# Shaping an antibody Fv against a DUF4224 domain-containing protein

The starting design is an antibody Fv, a pair of heavy and light variable domains, which cannot be placed with confidence on its target, a DUF4224 domain-containing protein. Nothing here is measured in the laboratory; all structures and binding outcomes are computed.

Target sequence: MKHFYNSKDVKELLGLGSLRTAQLRIQSLNEELKSKGYWIERGKIPITFFHEKYPYIEKKGAKEDDKTA

Starting design: VH: EVQLLESGGGLVQPGGSLRLSCAASGFTVGSRIMSWVRQAPGKGLEWVSSIDKDTDRTYYADSVKGRFTISRDNSKNTLYLQMNSLRAEDTAVYYCARAIRVRFNMQAGLDVWGQGTTVTVSS VL: QAVLTQPASLSASPGASASLTCTLRSGISVGDYGIYWYQQKPGSPPQYLLRYLSDSKKQQGSGVPSRFSGSKDASANAGILLISGLQSEDEADYYCMIIHEVILVFGGGTKLTVL

In silico complex, binder last:
């Protein structure tokens, strides 16, 4: 069960032009977590925190097509 | 057919309150991110608020934080916008909008819009 | 400085093409954002036209004719809506939008006149 996104995940999810941009986004998000007293791991971001900050992005592994209301 | 129908607009004095409703049909309002977007007379579109589909997390434009509250009632399939401490600059047509169902790691912009409900804040 | 800048108006002839631009401010890159486009006719709500991130990550709105297409001009830091084969019903206001974290940001809109 995956609990973190790495920089490749973030690049794909945000549609970023480079891996470097994704790494910088993870660093920025981890600085916020660190300021709140959370333990961080460099190069990764908790999936739940990422989607709190980017609510308009589906989690990886979400159903491809849900036509029901 | 997917439809959104706003109601609850009207004339209100500055400092007053209104509650807007958005009745959804053809889908479950709790299954999508839902947003309010407004348009002042003769002006462009301005995002107001959104509510997350999986949680009750809510998000607001700085211009309305602390005054407006977005919510939904899944049993009535309805989205709400409680507007308090209204100001003249809140005068606008208010649209309810639904987020796109995303495919493979894309962001969910707005795809279905209601017809809008007019709020006029005037002394 | 506005996040998204659109020219206030644009005119083009029936049958021609119109290229509507949506320029991102300095400090953010068009390559990092999907660009959403909306059409609005007087007295009506906006209608979703399309979204463009890249050729492999784009989406046409339901029922939107293929003569509407999206692209990007990286050198101008801009999203582009191309409308080919212009018809009189294309006369409308056009808005671009991006999503930045939790917020949705709209451009100021372009009034397209088809004369």
């Amino acid at each position: 069960m995956k609990h973190f996104y790495n920089s490749k995940d973030v690049k794909e999810l945000l549609g970023l032009g480079s891996l470097r941009t994704a790494q910088l986004r993870i660093q920025s998000l981890n600085e916020e977590l660190k300021s709140k007293g959370y333990w961080i791991e460099r190069g990764k971001i908790p999936i739940t925190f990422f989607h709190e900050k980017y609510p308009y992005i589906e989690k990886k592994g979400a159903k491809e097509d849900d036509k029901t209301a | 057919e997917v439809q959104l129908l706003e109601s609850g607009g009207g004339l209100v004095q500055p400092g007053g309150s209104l509650r807007l409703s958005c009745a959804a049909s053809g889908f479950t309002v709790g299954s999508r991110i839902m947003s309010w977007v407004r348009q002042a007379p003769g002006k462009g579109l301005e995002w107001v608020s959104s509510i997350d589909k999986d949680t009750d997390r809510t998000y607001y434009a700085d211009s309305v934080k602390g005054r407006f509250t977005i919510s939904r009632d899944n049993s009535k399939n309805t989205l709400y916008l409680q507007m308090n401490s209204l100001r003249a600059e809140d005068t606008a047509v208010y649209y309810c909008a639904r987020a796109i169902r995303v495919r493979f790691n894309m962001q969910a912009g707005l795809d279905v819009w209601g017809q809008g409900t007019t709020v006029t804040v005037s002394s | 400085q506005a996040v998204l800048t659109q020219p206030a108006s644009l005119s083009a002839s029936p049958g021609a093409s119109a290229s509507l631009t949506c320029t991102l401010r300095s400090g953010i890159s068009v390559g990092d954002y999907g660009i959403y486009w909306y059409q609005q006719k007087p007295g009506s709500p906006p209608q979703y036209l399309l979204r463009y991130l890249s050729d492999s990550k784009k989406q046409q709105g339901s029922g939107v004719p293929s003569r509407f297409s999206g692209s990007k001009d990286a050198s101008a830091n801009a999203g582009i809506l191309l409308i080919s084969g212009l018809q009189s019903e294309d006369e409308a206001d056009y808005y671009c939008m991006i999503i930045h974290e939790v917020i949705l940001v709209f451009g100021g809109g372009t009034k397209l006149t088809v004369l």

Residues are numbered sequentially along each chain, not by an antibody scheme. Each design makes one replacement in the best design so far, called the reference.

## 1. Light L53M

Problem: Light Leu53, in CDR-L2, has no reliable contacts while the pose is uncertain. Is the L53M variant worse at binding the target than the reference?

Solution: No, it is predicted to be equivalent. Exchanging one hydrophobic side chain for another leaves the pose unresolved, and the starting design remains the reference.

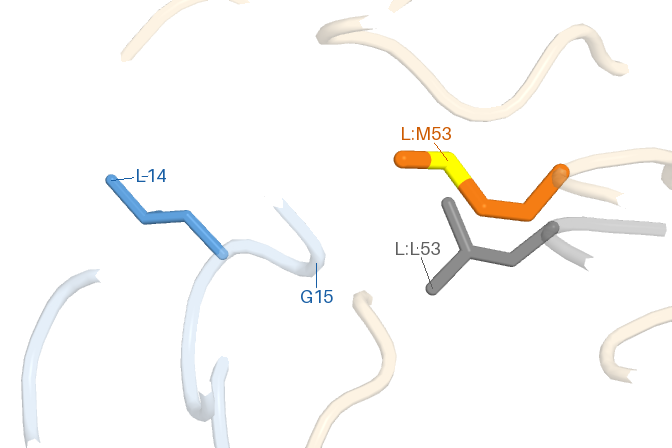
Light L53M, with the old side chain in gray, the new one in orange, and target Leu14 and Gly15 in blue. These views use one predicted model apiece and draw its polar contacts as dashes; the description keeps to bonds found in a majority of the models.

## 2. Light E101M

Problem: Light Glu101 puts a negative charge in CDR-L3, with no identifiable partner. What does E101M do to binding?

Solution: It greatly strengthens predicted binding, and this design becomes the reference. A credible pose emerges, with light Met101 resting against target Lys53 and Tyr54. The lysine's hydrocarbon stem and the tyrosine ring probably suit a flexible, nonpolar neighbour better than a carboxylate, which is costly to remove from water.

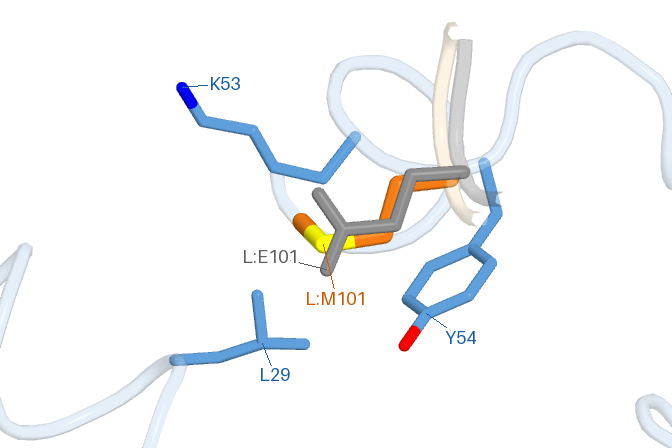
Light E101M beside target Leu29, Lys53 and Tyr54.

## 3. Heavy Q107G

Problem: Heavy Gln107, in CDR-H3, lies against target Ile57. Is the Q107G variant worth pursuing for binding?

Solution: Not for binding, which is predicted to be about the same, so glutamine stays. Glycine only grazes target Tyr56 and Ile57, suggesting that the glutamine's packing contributes little overall.

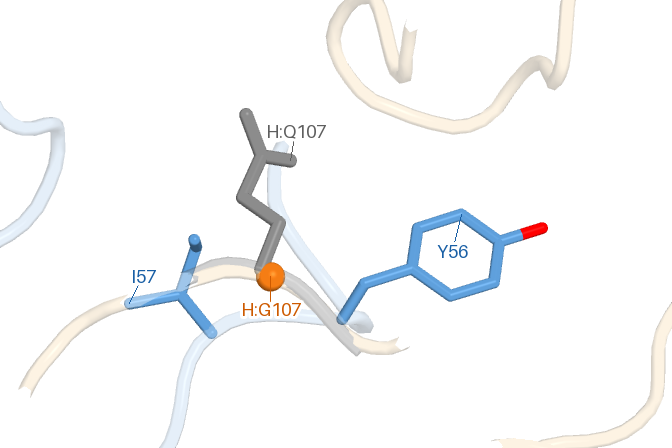
Heavy Q107G beside target Tyr56 and Ile57.

## 4. Heavy N105G

Problem: Heavy Asn105, in CDR-H3, brushes target Glu12 and Leu13. Is the N105G variant worth synthesizing for tighter binding?

Solution: No, it is expected to bind worse and is set aside. Glycine makes faint contact with target Glu12 through Gly15. These contacts do not explain the loss; glycine may make the loop too flexible.

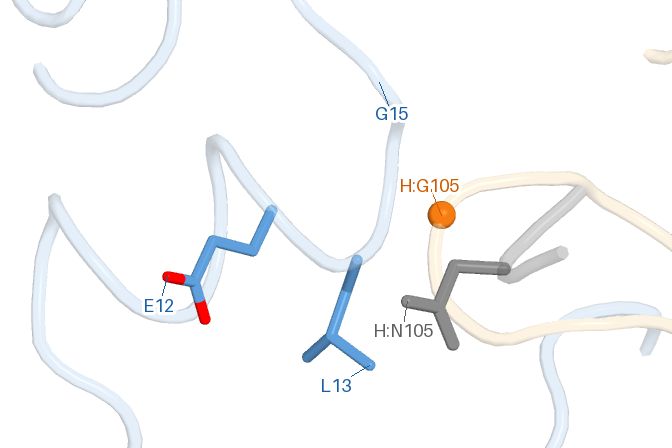
Heavy N105G beside target Glu12, Leu13 and Gly15.

## 5. Light K57R

Problem: Light Lys57, in CDR-L2, just reaches target Glu12. What is the expected binding outcome of K57R?

Solution: Predicted binding improves, and the replacement is carried forward. Light Arg57 hydrogen-bonds to the backbone of target Glu12, while heavy Phe104 gains packing against target Leu13 and Lys60. Since the charge is unchanged, arginine's longer reach and additional hydrogen-bond donors are the likely advantage.

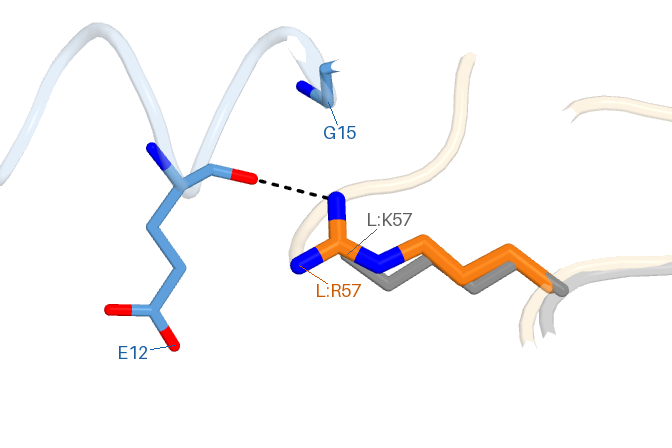
Light K57R beside target Glu12 and Gly15.

## 6. Light R57H

Problem: Light Arg57 now links CDR-L2 to the backbone of target Glu12. Would R57H strengthen the binder's grip?

Solution: No, the modelled grip is far weaker, so arginine stays. Histidine keeps no consistent contact with the target, and heavy Val102 loses its packing against target Glu58. Shorter than arginine or lysine and usually neutral, histidine probably cannot span the gap.

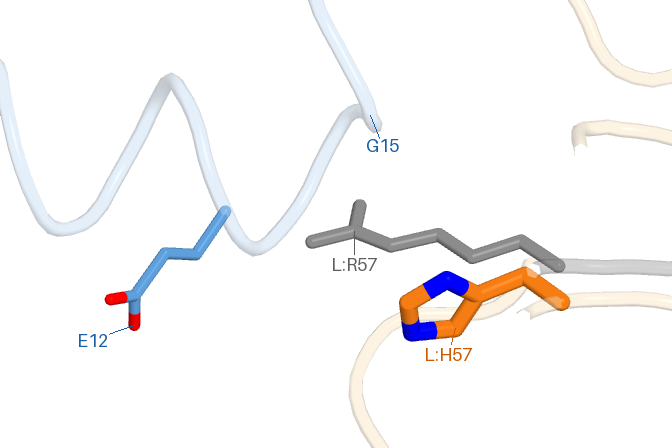
Light R57H beside target Glu12 and Gly15.

## 7. Heavy M106L

Problem: Heavy Met106, in CDR-H3, lightly touches target Leu13, Tyr56 and Ile57. Is the M106L variant worse at binding than the reference?

Solution: Yes, it is predicted to be worse, and methionine is retained. Leucine skims only target Tyr56 and Ile57, and heavy Phe104 no longer rests on target Leu13. The branched side chain may disturb how the loop presents that phenylalanine.

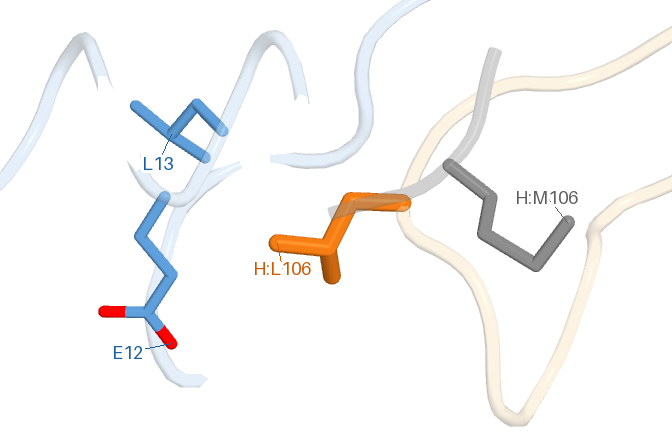
Heavy M106L beside target Glu12 and Leu13.

## 8. Light I99M

Problem: Light Ile99, in CDR-L3, sits against target Tyr56. What does I99M do to binding?

Solution: It sharply weakens computed binding and is dropped. Methionine still meets target Tyr56, but light Asp32 trades its hydrogen bond to the backbone of target Gly17 for a salt bridge with target Arg25. Isoleucine's stiffer, branched shape may support a better fit, though the contacts do not clearly account for so large a loss.

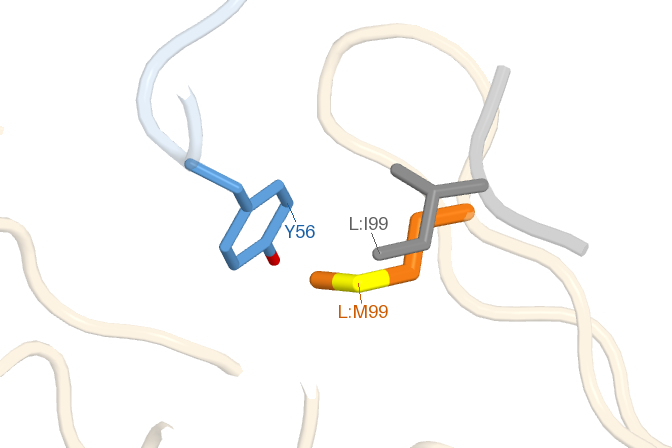
Light I99M beside target Tyr56.

## 9. Heavy N105G

Problem: In the reference carrying light Arg57, heavy Asn105 packs against target Glu12 and Leu13. Is N105G worth pursuing in this setting?

Solution: No, it is predicted to bind worse, and the reference stands. Glycine makes only glancing contact with target Leu13 and Glu58. Lost packing and a looser CDR-H3 could both contribute.

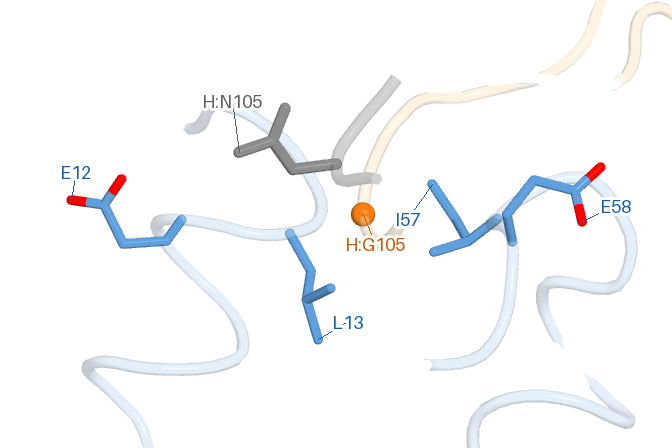
Heavy N105G beside target Glu12, Leu13, Ile57 and Glu58.

## 10. Heavy Y59E

Problem: Heavy Tyr59, in CDR-H2, hydrogen-bonds to the backbone of target Glu52 and leans on target Pro55. Is Y59E worth synthesizing for tighter binding?

Solution: No, it is expected to bind far worse, so tyrosine stays. The variant cannot be placed reliably on the target. Losing the ring against the proline is a likely cause, and a negative charge near target Glu52 may add repulsion.

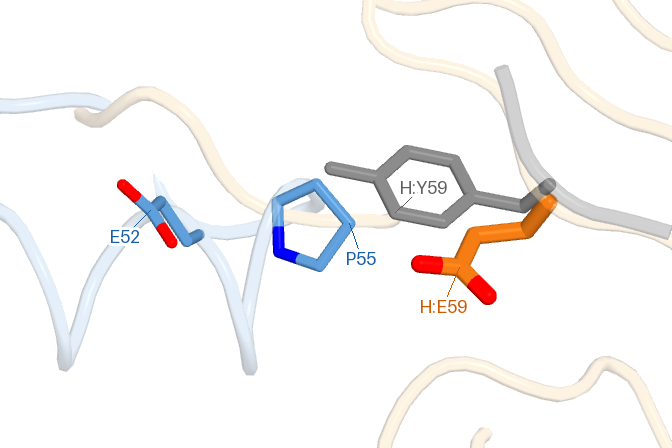
Heavy Y59E laid onto the earlier design's pose, with target Glu52 and Pro55.

## 11. Heavy V102L

Problem: Heavy Val102, in CDR-H3, rests against target Glu58. How is V102L expected to compare with the reference?

Solution: It is predicted to bind better and becomes the new reference. Leucine keeps the contact with target Glu58 and also reaches target Tyr56. Its extra carbon probably fills space beside the aromatic ring.

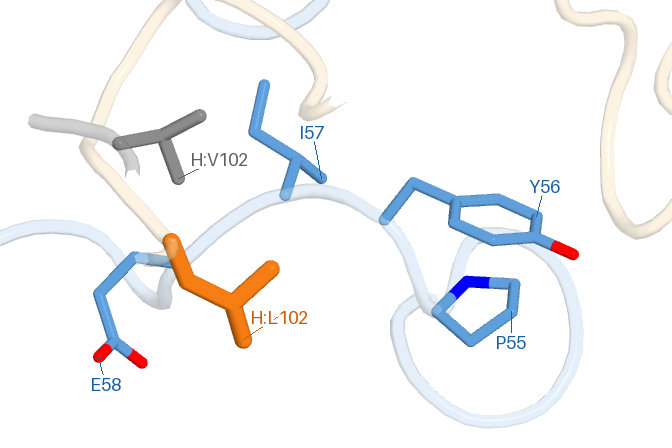
Heavy V102L, with the old binder laid onto the new pose, beside target Pro55, Tyr56, Ile57 and Glu58.

## 12. Heavy R103K

Problem: Heavy Arg103, in CDR-H3, forms a backbone-to-backbone hydrogen bond with target Glu58. Would R103K strengthen the grip?

Solution: No, predicted binding stays roughly level, and arginine is kept. Lysine preserves the bond and adds packing against target Glu64 without evident benefit. A main-chain interaction plausibly tolerates either of these long, positive side chains.

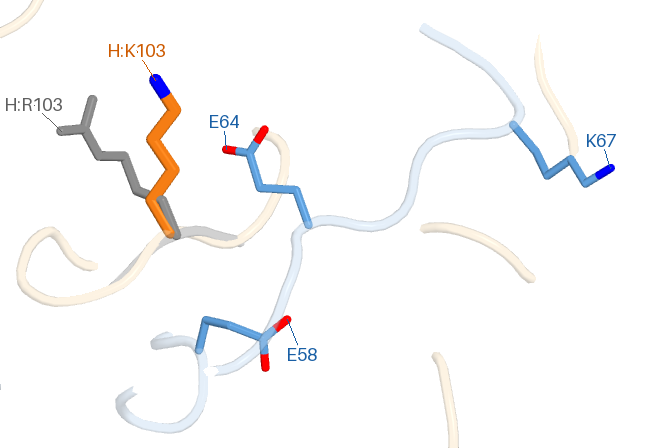
Heavy R103K beside target Glu58, Glu64 and Lys67.

## 13. Heavy N105G

Problem: With heavy Leu102 in place, heavy Asn105 grazes target Glu12, Leu13 and Ile57. Is the N105G variant worse at binding than this reference?

Solution: Yes, it is predicted to be far worse and is not adopted. No dependable pose remains. Glycine does poorly in every background tried, even where asparagine scarcely meets the target, which suggests that asparagine helps shape CDR-H3.

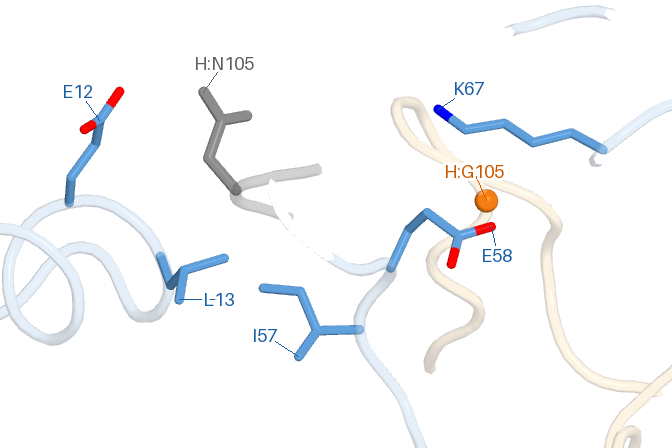
Heavy N105G laid onto the earlier design's pose, with target Glu12, Leu13, Ile57, Glu58 and Lys67.

## 14. Light V102L

Problem: Light Val102, in CDR-L3, nestles against target Lys53 and Pro55, and its backbone hydrogen-bonds to target Tyr56. What does V102L do to binding here?

Solution: It greatly weakens predicted binding, so valine stays. The pose becomes uncertain. This site may already be snug, so that a larger side chain pushes the loop away and disrupts its backbone bond.

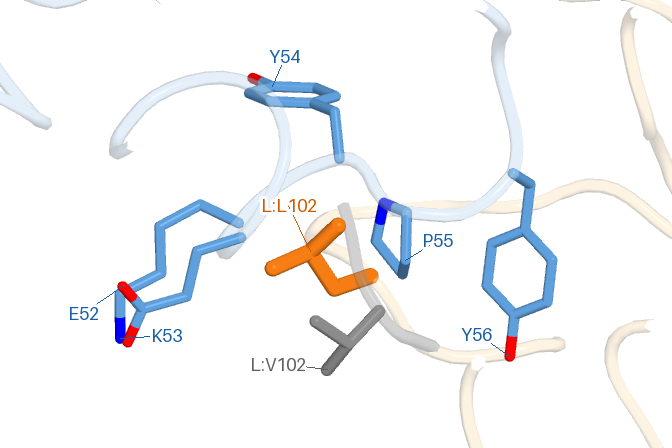
Light V102L laid onto the earlier design's pose, with target Glu52 through Tyr56.

## 15. Heavy Y59S

Problem: Heavy Tyr59, in CDR-H2, still lies on target Pro55 and bonds to the backbone of target Glu52. Is Y59S worth pursuing for binding?

Solution: No, its computed binding is far worse, and the reference holds. Serine has no lasting target contact, and the pose shifts. Heavy Leu102 loses its packing against target Tyr56 and Glu58, and heavy Arg103 loses its backbone bond to that glutamate. Since neutral serine and charged glutamate both fare badly at heavy position 59, tyrosine's ring and reach are probably what matter.

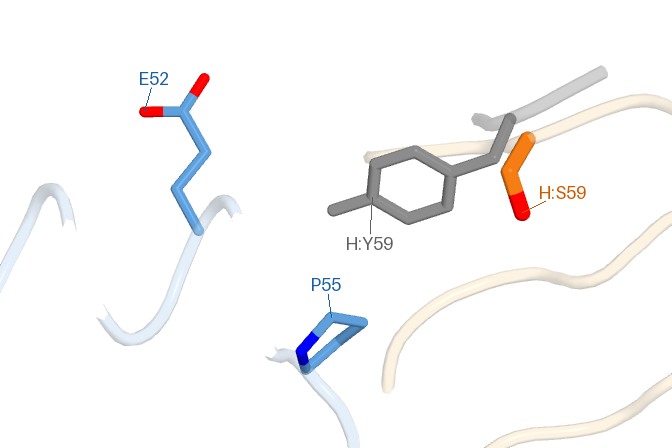
Heavy Y59S beside target Glu52 and Pro55.

## The final design and what this target wants

The best overall is design 11, which carries light E101M + light K57R + heavy V102L. It is predicted to bind far better than the start, with a confidently modelled interface.

Final design: VH: EVQLLESGGGLVQPGGSLRLSCAASGFTVGSRIMSWVRQAPGKGLEWVSSIDKDTDRTYYADSVKGRFTISRDNSKNTLYLQMNSLRAEDTAVYYCARAIRLRFNMQAGLDVWGQGTTVTVSS VL: QAVLTQPASLSASPGASASLTCTLRSGISVGDYGIYWYQQKPGSPPQYLLRYLSDSRKQQGSGVPSRFSGSKDASANAGILLISGLQSEDEADYYCMIIHMVILVFGGGTKLTVL

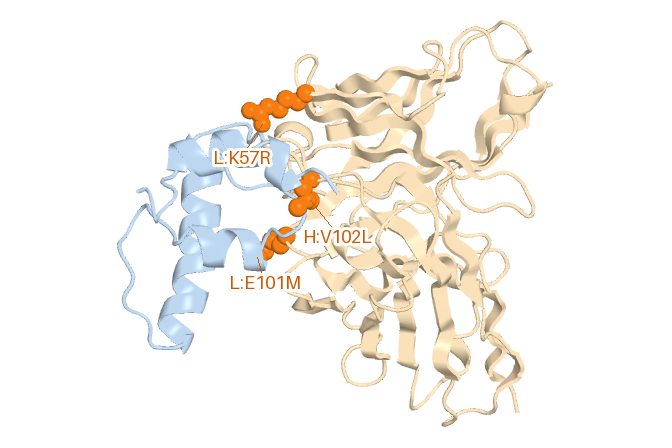
The whole final complex, with the target in pale blue, the binder in pale orange, and side chains that differ from the start as orange spheres.

The predictions favor a binder that wraps the target's Glu52 to Glu58 stretch, where a helix gives way to a loop. Target Tyr56 is the centre, surrounded by aliphatic side chains from heavy Ile33, heavy Leu102, light Ile99 and light Leu104. It also forms hydrogen bonds with heavy Ser50 and the backbones of heavy Ala108 and light Val102.

Around this core, the predictions favor nonpolar methionine at light 101, against target Lys53 and Tyr54, and aromatic tyrosine at heavy 59, against target Pro55. Heavy Arg57 forms a salt bridge with target Glu52. At a second patch, target Glu12 and Leu13, heavy Phe104 supplies packing, and a long hydrogen-bond donor, arginine, is preferred at light 57.

Heavy 103 tolerates lysine and heavy 107 tolerates glycine. The predictions argue against glycine at heavy 105, leucine at heavy 106, histidine at light 57, and glutamate or serine at heavy 59. They also call for hydrophobic shape matched to each site: leucine suits heavy 102, whereas light 99 and light 102 do best keeping their beta-branched isoleucine and valine.